The target was an IPExxxVDY family protein from Fulvivirga.

Target sequence: MKKTRLIIDHEYEFDLLGVIASVKSYKLAWAINKKLDIRLVKQEDFILEMRNNGKANFINYLFDPETSYFHLFKNKSIEGENTHLVPELNHFDYIVKIDRHSQSFAKEEILKELKEVPWIEYIAAIEVEKLKSKDNFLT

Starting binder sequence: SEAEDAGLPPAEREDAAFKRWLLRSLREVGAEESIVQFVEANLNNDDILDAGYDLFWPLLFKKEAEQQ

Predicted starting complex, target first:
């Protein structure tokens, strides 16, 4: 019996926003916390395990109010393999991941509010279903 | 000062607000003076503050929990 990853049908129940901002992650997290009245806290690095035996570490902030998850990731790895969390969109400095199950985190409202953050030069919604790298966010 | 901020570009005004917020918040939670002095001495060095994050940021997390 052959088992393929395409048979394991994952549901992508999250939204992604791409962020261009040149400030350090802790400043961006502070500005997002202030704007949205949330509490992003730095976590252990997010580790991407690649099929070629490589690993890459990414800066990871999480707000977890037990009803939804809100992540801020740096898109470029900080240790291990020199790569991006979303390689096909490597011009974004940060990726915001939002659980779709939370009514408190409607993607469109978050996008509108974060456009007002002075340090955010550009922010856009990412179409998750079309990303080649979308499975990176399932691990 | 806040009055000096009025003439700054928005991104620089945000940076000034961050620095004032950081120091005020550390003092409000009763952080050790050595920690406050470390942060104050390095306010204009993002690399040093980023590297020292674990020294001071968890203190701010404790304050937020106590306000609830």
């Amino acid at each position: 019996m052959k088992k393929t990853r395409l048979i394991i049908d994952h549901e992508y129940e999250f939204d992604l926003l791409g962020v261009i901002a040149s400030v350090k992650s802790y400043k961006l997290a502070w500005a997002i916390n202030k704007k949205l009245d949330i509490r992003l806290v730095k976590q252990e690095d997010f580790i991407l395990e690649m099929r070629n035996n490589g690993k890459a570490n990414f800066i990871n902030y999480l707000f977890d109010p037990e009803t939804s998850y809100f992540h801020l990731f740096k898109n470029k790895s900080i240790e291990g393999e020199n790569t991006h969390l979303v390689p096909e969109l490597n011009h974004f400095d940060y990726i915001v991941k939002i659980d779709r199950h939370s009514q408190s985190f409607a993607k469109e409202e978050i996008l509108k509010e974060l456009k007002e953050v002075p340090w955010i030069e550009y922010i856009a919604a990412i179409e998750v279903e079309k990303l080649k790298s979308k499975d990176n966010f399932l691990t | 000062s806040e009055a000096e901020d009025a003439g700054l570009p928005p991104a620089e005004r945000e940076d000034a607000a961050f620095k004032r917020w950081l120091l005020r918040s550390l003092r409000e939670v009763g952080a050790e003076e050595s920690i406050v002095q470390f942060v104050e001495a390095n306010l204009n060095n993002d690399d040093i503050l980023d590297a020292g994050y674990d020294l001071f940021w968890p203190l701010l997390f404790k304050k937020e929990a106590e306000q609830q």

All structures and effects on binding described here were computed, and none has been tested by experiment.

## Mutant 1: E14K and A17V

With E14K and A17V in its second helix, the binder ranked far worse than the starting design. E14 had rested against the target's W30, P118 and W119 and formed a salt bridge with its K34, while A17 only grazed W30. The mutant could not be placed reliably, but a lysine facing K34 would plausibly turn attraction into repulsion.

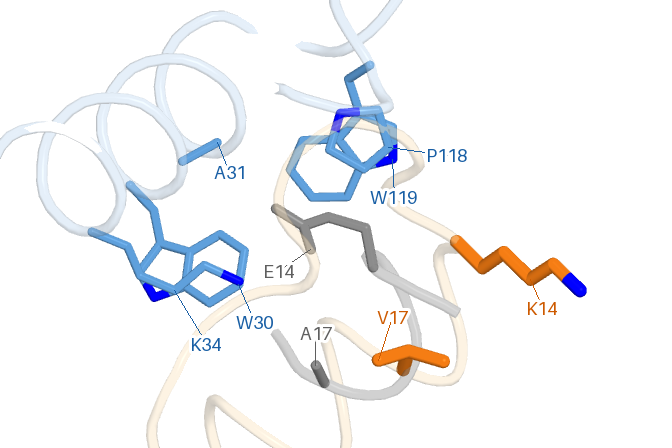
E14K and A17V laid onto the earlier pose near target W30, K34 and W119, with old side chains gray, new ones orange and target residues blue. These views use one predicted model apiece and draw its polar contacts as dashes; the text follows the consensus of the predictions, so the two can differ.

## Mutant 2: A11L, A17D, F18K and E64V

Combining A11L, A17D and F18K in helix 2 with E64V in helix 4 weakened the modelled interaction. The binder adopted a different pose in which none of the four touched the target steadily. F18 had sat among target Y26, K27, W30 and W119, a largely aromatic patch probably ill suited to lysine, but A11's backbone hydrogen bond to target W119 and E64's salt bridge to target R39 were lost too.

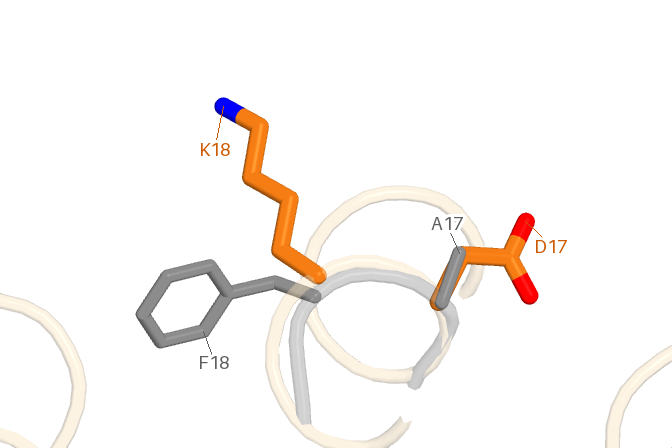
F18K and A17D, with the old binder laid onto the new pose and no target residue near enough to draw.

## Mutant 3: E14R and F61E

The pair E14R and F61E scored far below the starting design. Arginine kept the contacts with target W30, P118 and W119 but could not pair with K34. In helix 4, F61 had leaned on target R39 and V41, whereas glutamate made only a backbone hydrogen bond to R39. Either change could have been costly.

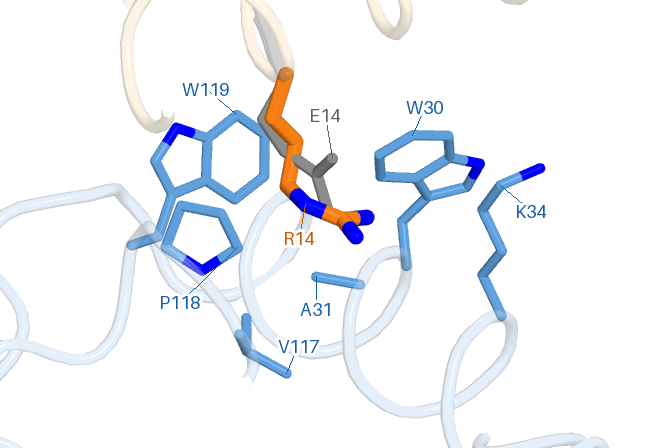
E14R beside target W30, K34, P118 and W119.

## Mutant 4: P10Y and F18Y

Two tyrosines in helix 2, P10Y and F18Y, were expected to make a much weaker binder. P10 had touched target P118, and F18 had occupied the aromatic patch. Perhaps the patch could not accommodate an added hydroxyl, but no dependable pose emerged to show it.

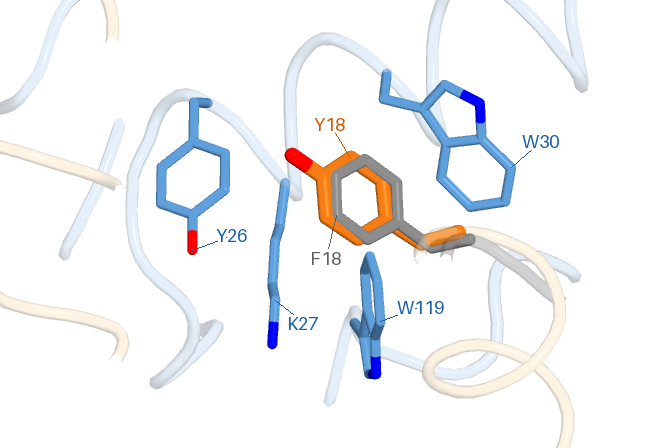
F18Y among target Y26, K27, W30 and W119.

## Mutant 5: E14D, D50F, F61E and A65V

The mutant carrying E14D, D50F, F61E and A65V ranked far worse. In helix 4, D50 had touched only target Y26, and phenylalanine also reached A29, W30, L40 and Y61. That broader contact came in a different pose, however, where binder positions 14 and 61 lost their hold and position 65 still had none.

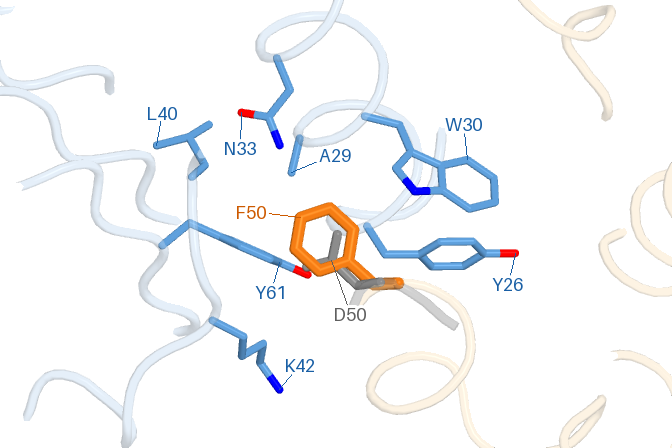
D50F near target Y26, W30, L40 and Y61, with the old binder laid onto the new pose.

## Mutant 6: P10W and A11F

The modelled interaction got weaker with P10W and A11F, early in helix 2. Tryptophan reached target E116 as well as P118, and phenylalanine lay against target W119. The backbone hydrogen bond from position 11 to W119 disappeared, suggesting that the added bulk disturbed a close fit.

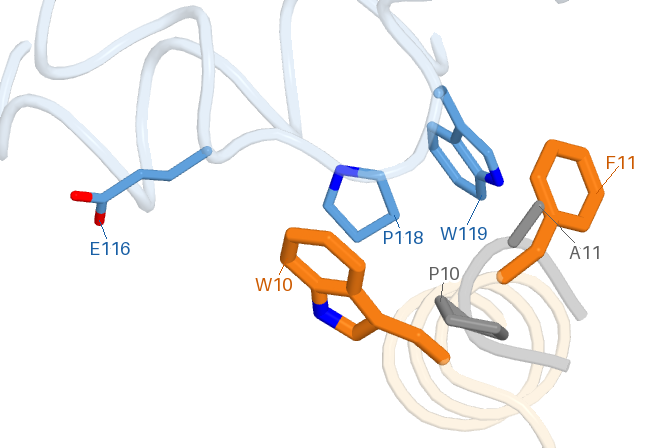
P10W and A11F against target E116, P118 and W119.

## Mutant 7: E14R and D47T

Together, E14R and D47T scored far below the starting design. Each removed an acid that had paired with a target lysine, E14 with K34 and D47, in helix 4, with K24. The mutant's placement was uncertain, so the loss of matching charges remained only a likely explanation.

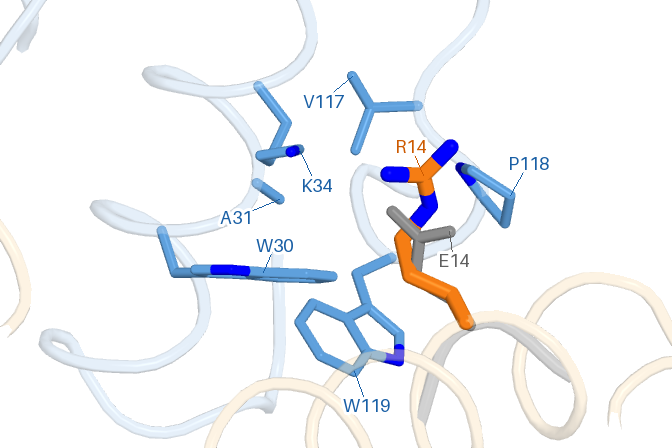
E14R with target W30, K34, P118 and W119 around it.

## Mutant 8: D50E and Y53F

Two helix 4 replacements, D50E and Y53F, ranked better, and this mutant became the current lead. Glutamate, one methylene longer than aspartate, stayed on target Y26 and also reached K24 for a salt bridge. F53 kept Y26 but gave up the tyrosine's contacts with target K42 and Y61. Meanwhile binder D54 paired with K42, and binder F61 left target V41. The new salt bridges may explain the gain, though neither replacement was tried alone.

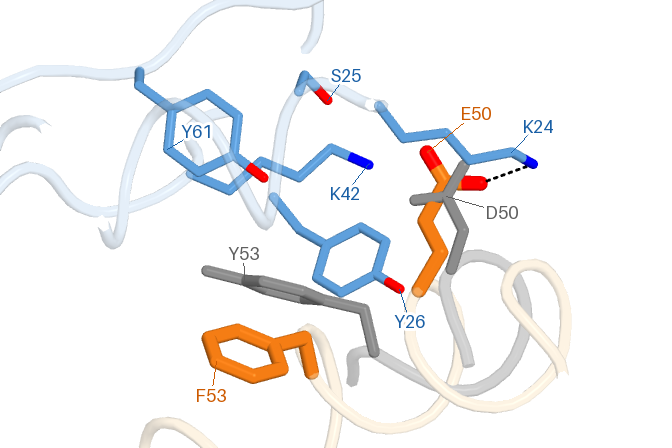
D50E and Y53F near target K24, Y26, K42 and Y61.

## Mutant 9: A11K and E14L

Adding A11K and E14L left the ranking about the same, so they were not kept. K11 preserved the backbone hydrogen bond to target W119 and added contact with that residue and P118. Leucine covered target W30, P118 and W119 as glutamate had, without the bridge to K34. Nonpolar contact may have offset the lost charge pair.

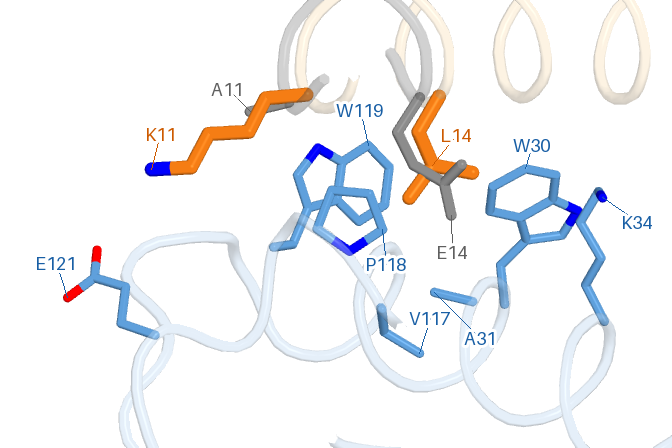
A11K and E14L beside target W30, K34, P118, W119 and E121.

## Mutant 10: E14P, F18Y, L49F and D54S

A much weaker binder than the current lead was expected from E14P, F18Y, L49F and D54S, and no pose could be trusted. The replacements removed the acids that paired with target K34 and K42 and enlarged two side chains touching target Y26. Proline may also have distorted helix 2, since it cannot donate a backbone hydrogen bond.

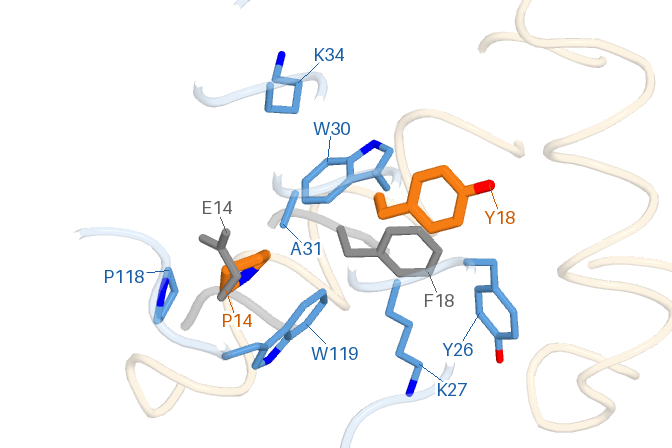
E14P and F18Y near target Y26, W30, K34 and W119.

## Mutant 11: E14Y and D54W

With E14Y and D54W, the design scored below the current lead. Tyrosine spread across target W30, A31, K34, P118 and W119, and tryptophan lay against target K42. Both salt bridges were gone, however, and binder D15 and D46 lost their packing against target W119 and Y26, respectively. The larger rings apparently did not repay those losses.

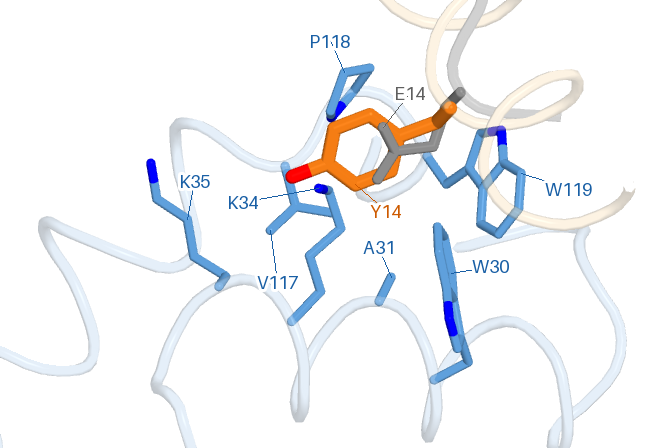
E14Y among target W30, A31, K34, P118 and W119.

## Mutant 12: E14R, A17E, E50D and D54N

The modelled interaction became much weaker with E14R, A17E, E50D and D54N. E17 settled against target W30 and formed a salt bridge with K34, but R14 lost both K34 and P118. In helix 4, the shorter D50 no longer reached target K24, and N54 held target K42 with a hydrogen bond in place of a salt bridge. These losses seemed to outweigh the new pairing.

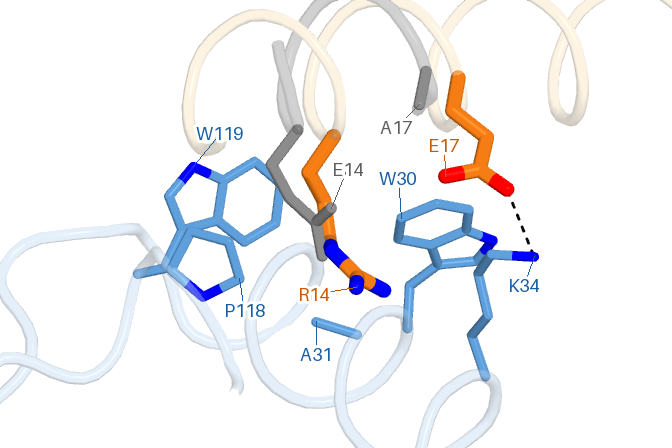
E14R and A17E beside target W30, K34 and W119.

## Mutant 13: F18I and L49I

Isoleucine at two positions, F18I and L49I, ranked worse than the current lead. I18 touched the same aromatic patch, I49 still met target Y26, and binder W57 even gained target A29 and Y61. The contacts did not explain the drop, although a branched side chain might fit among rings less snugly than phenylalanine.

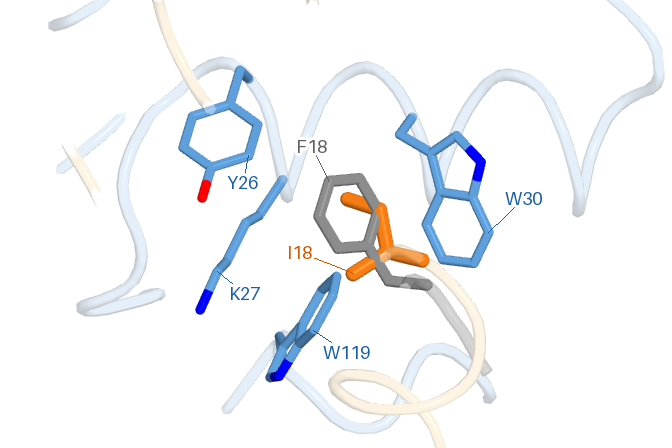
F18I within reach of target Y26, K27, W30 and W119.

## Mutant 14: E14W and F18W

The double replacement E14W and F18W was expected to give a weaker binder. W14 extended to target A31, K35 and V117 but had no charge for K34, while W18 kept the phenylalanine's partners. Binder E64 gained a bridge to target R39. As in mutant 11, binder D15 and D46 lost packing against target W119 and Y26, hinting that a large ring at position 14 unsettled the fit elsewhere.

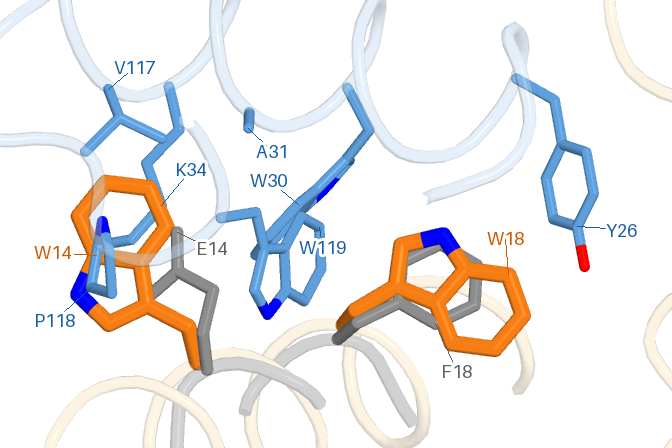
E14W and F18W against target Y26, W30, K34 and W119.

## Mutant 15: E14D, A17T, L49I and F61L

The set E14D, A17T, L49I and F61L scored below the current lead. Aspartate kept the bridge to target K34 but fell short of W30, which T17 now touched. Binder D15 and F18 both lost target W119, whereas contacts at positions 49 and 61 hardly changed. A looser seating of helix 2 was one possible cause.

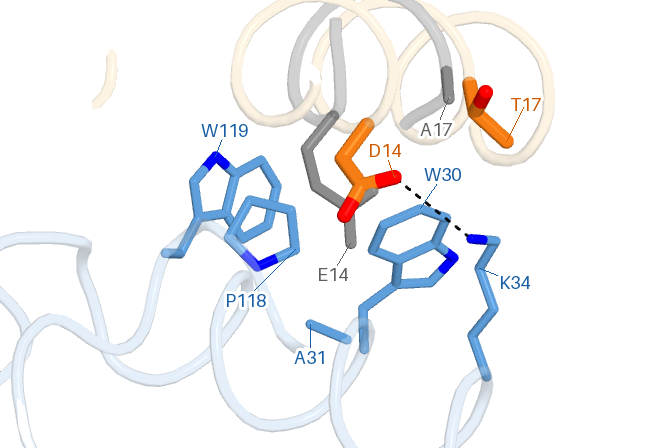
E14D and A17T near target W30, K34, P118 and W119.

## Mutant 16: D46M, E50F, D54A and F61Q

Changing helix 4 through D46M, E50F, D54A and F61Q made the modelled interaction much weaker. The salt bridges from positions 46, 50 and 54 to target K27, K24 and K42 vanished, the pose shifted, and binder D47 also let go of K24. M46 and F50 still met target Y26, and position 61 remained marginal. Nonpolar side chains appeared to be poor substitutes for acids on this lysine-rich surface.

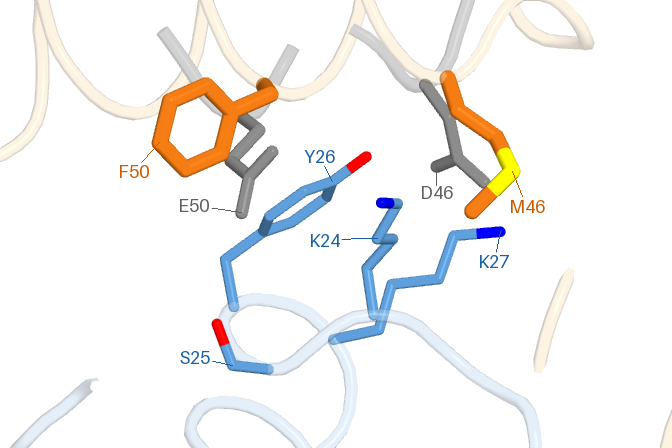
D46M and E50F beside target K24, S25, Y26 and K27.

## Mutant 17: A11K, E14L, A17E and L60Y

The combination A11K, E14L, A17E and L60Y scored above the current lead and replaced it. K11 and L14 made the contacts seen in mutant 9, with K11 now also pairing with target E121. E17 lay against target W30 and supplied the bridge to K34 that position 14 had given up. In helix 4, L60 had lacked a steady partner, but Y60 reached target R39, as did binder W57. Binder F53 gained target W30, while F18 lost target W119.

Since A11K and E14L together had been neutral, the gain appeared to depend on adding A17E, L60Y or both.

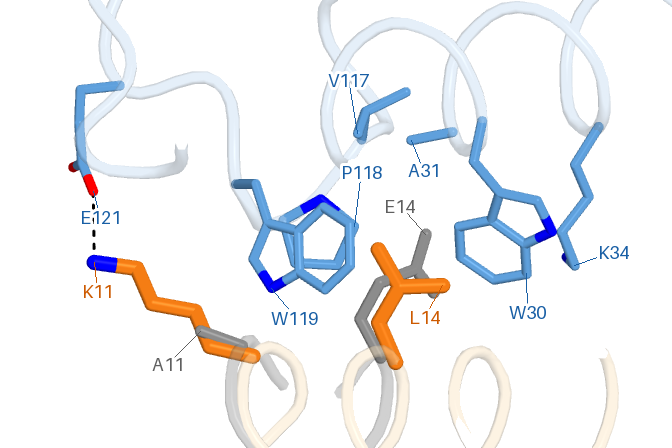
A11K and E14L with target W30, K34, P118, W119 and E121.

## The final design

Mutant 17 was the best design overall. It carried A11K, E14L, A17E, D50E, Y53F and L60Y, ranked far better than the start, and had a confidently predicted interface.

Final binder sequence: SEAEDAGLPPKERLDAEFKRWLLRSLREVGAEESIVQFVEANLNNDDILEAGFDLFWPLYFKKEAEQQ

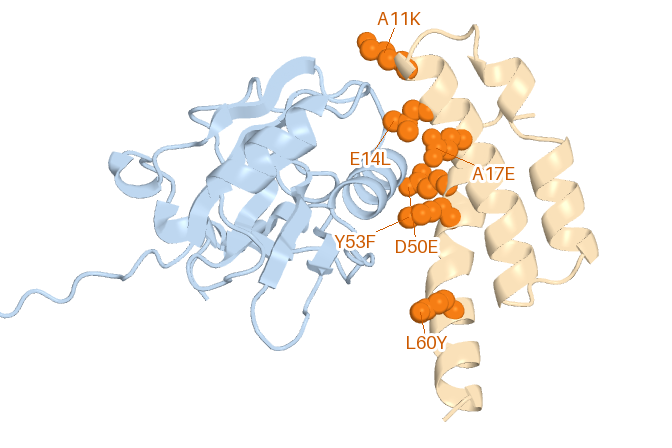
The whole final complex, with the target pale blue, the binder pale orange and side chains that differ from the start as orange spheres.

## What this target wants from a binder

The predictions favored a nonpolar center ringed by matching charges. On binder helix 2, that meant leucine at 14 over target W30, P118 and W119, phenylalanine at 18 against Y26, K27 and W30, and tryptophan at 21 on W30. From helix 4, L49 and F53 covered target Y26, while the aromatic side chains at 57, 60 and 61 lay along target R39 and V41.

Around this center, the favored binder offered acids to the target's lysines: D15 to K27, E17 to K34, and D47 and E50 to K24. Binder D46 hydrogen-bonded to target Y26, and K11 paired with target E121 while keeping its backbone bond to W119. Every lead had an acid for K34, at either 14 or 17.

The predictions disfavored mutants with a positive charge, proline, aspartate or large ring at 14, any tested replacement of P10 or F18, or fewer acids at 46, 47, 50 and 54. Because replacements always came in groups, these were patterns across mutants and not isolated effects. Touching more of the target was not enough when salt bridges, hydrogen bonds or the pose were lost in exchange.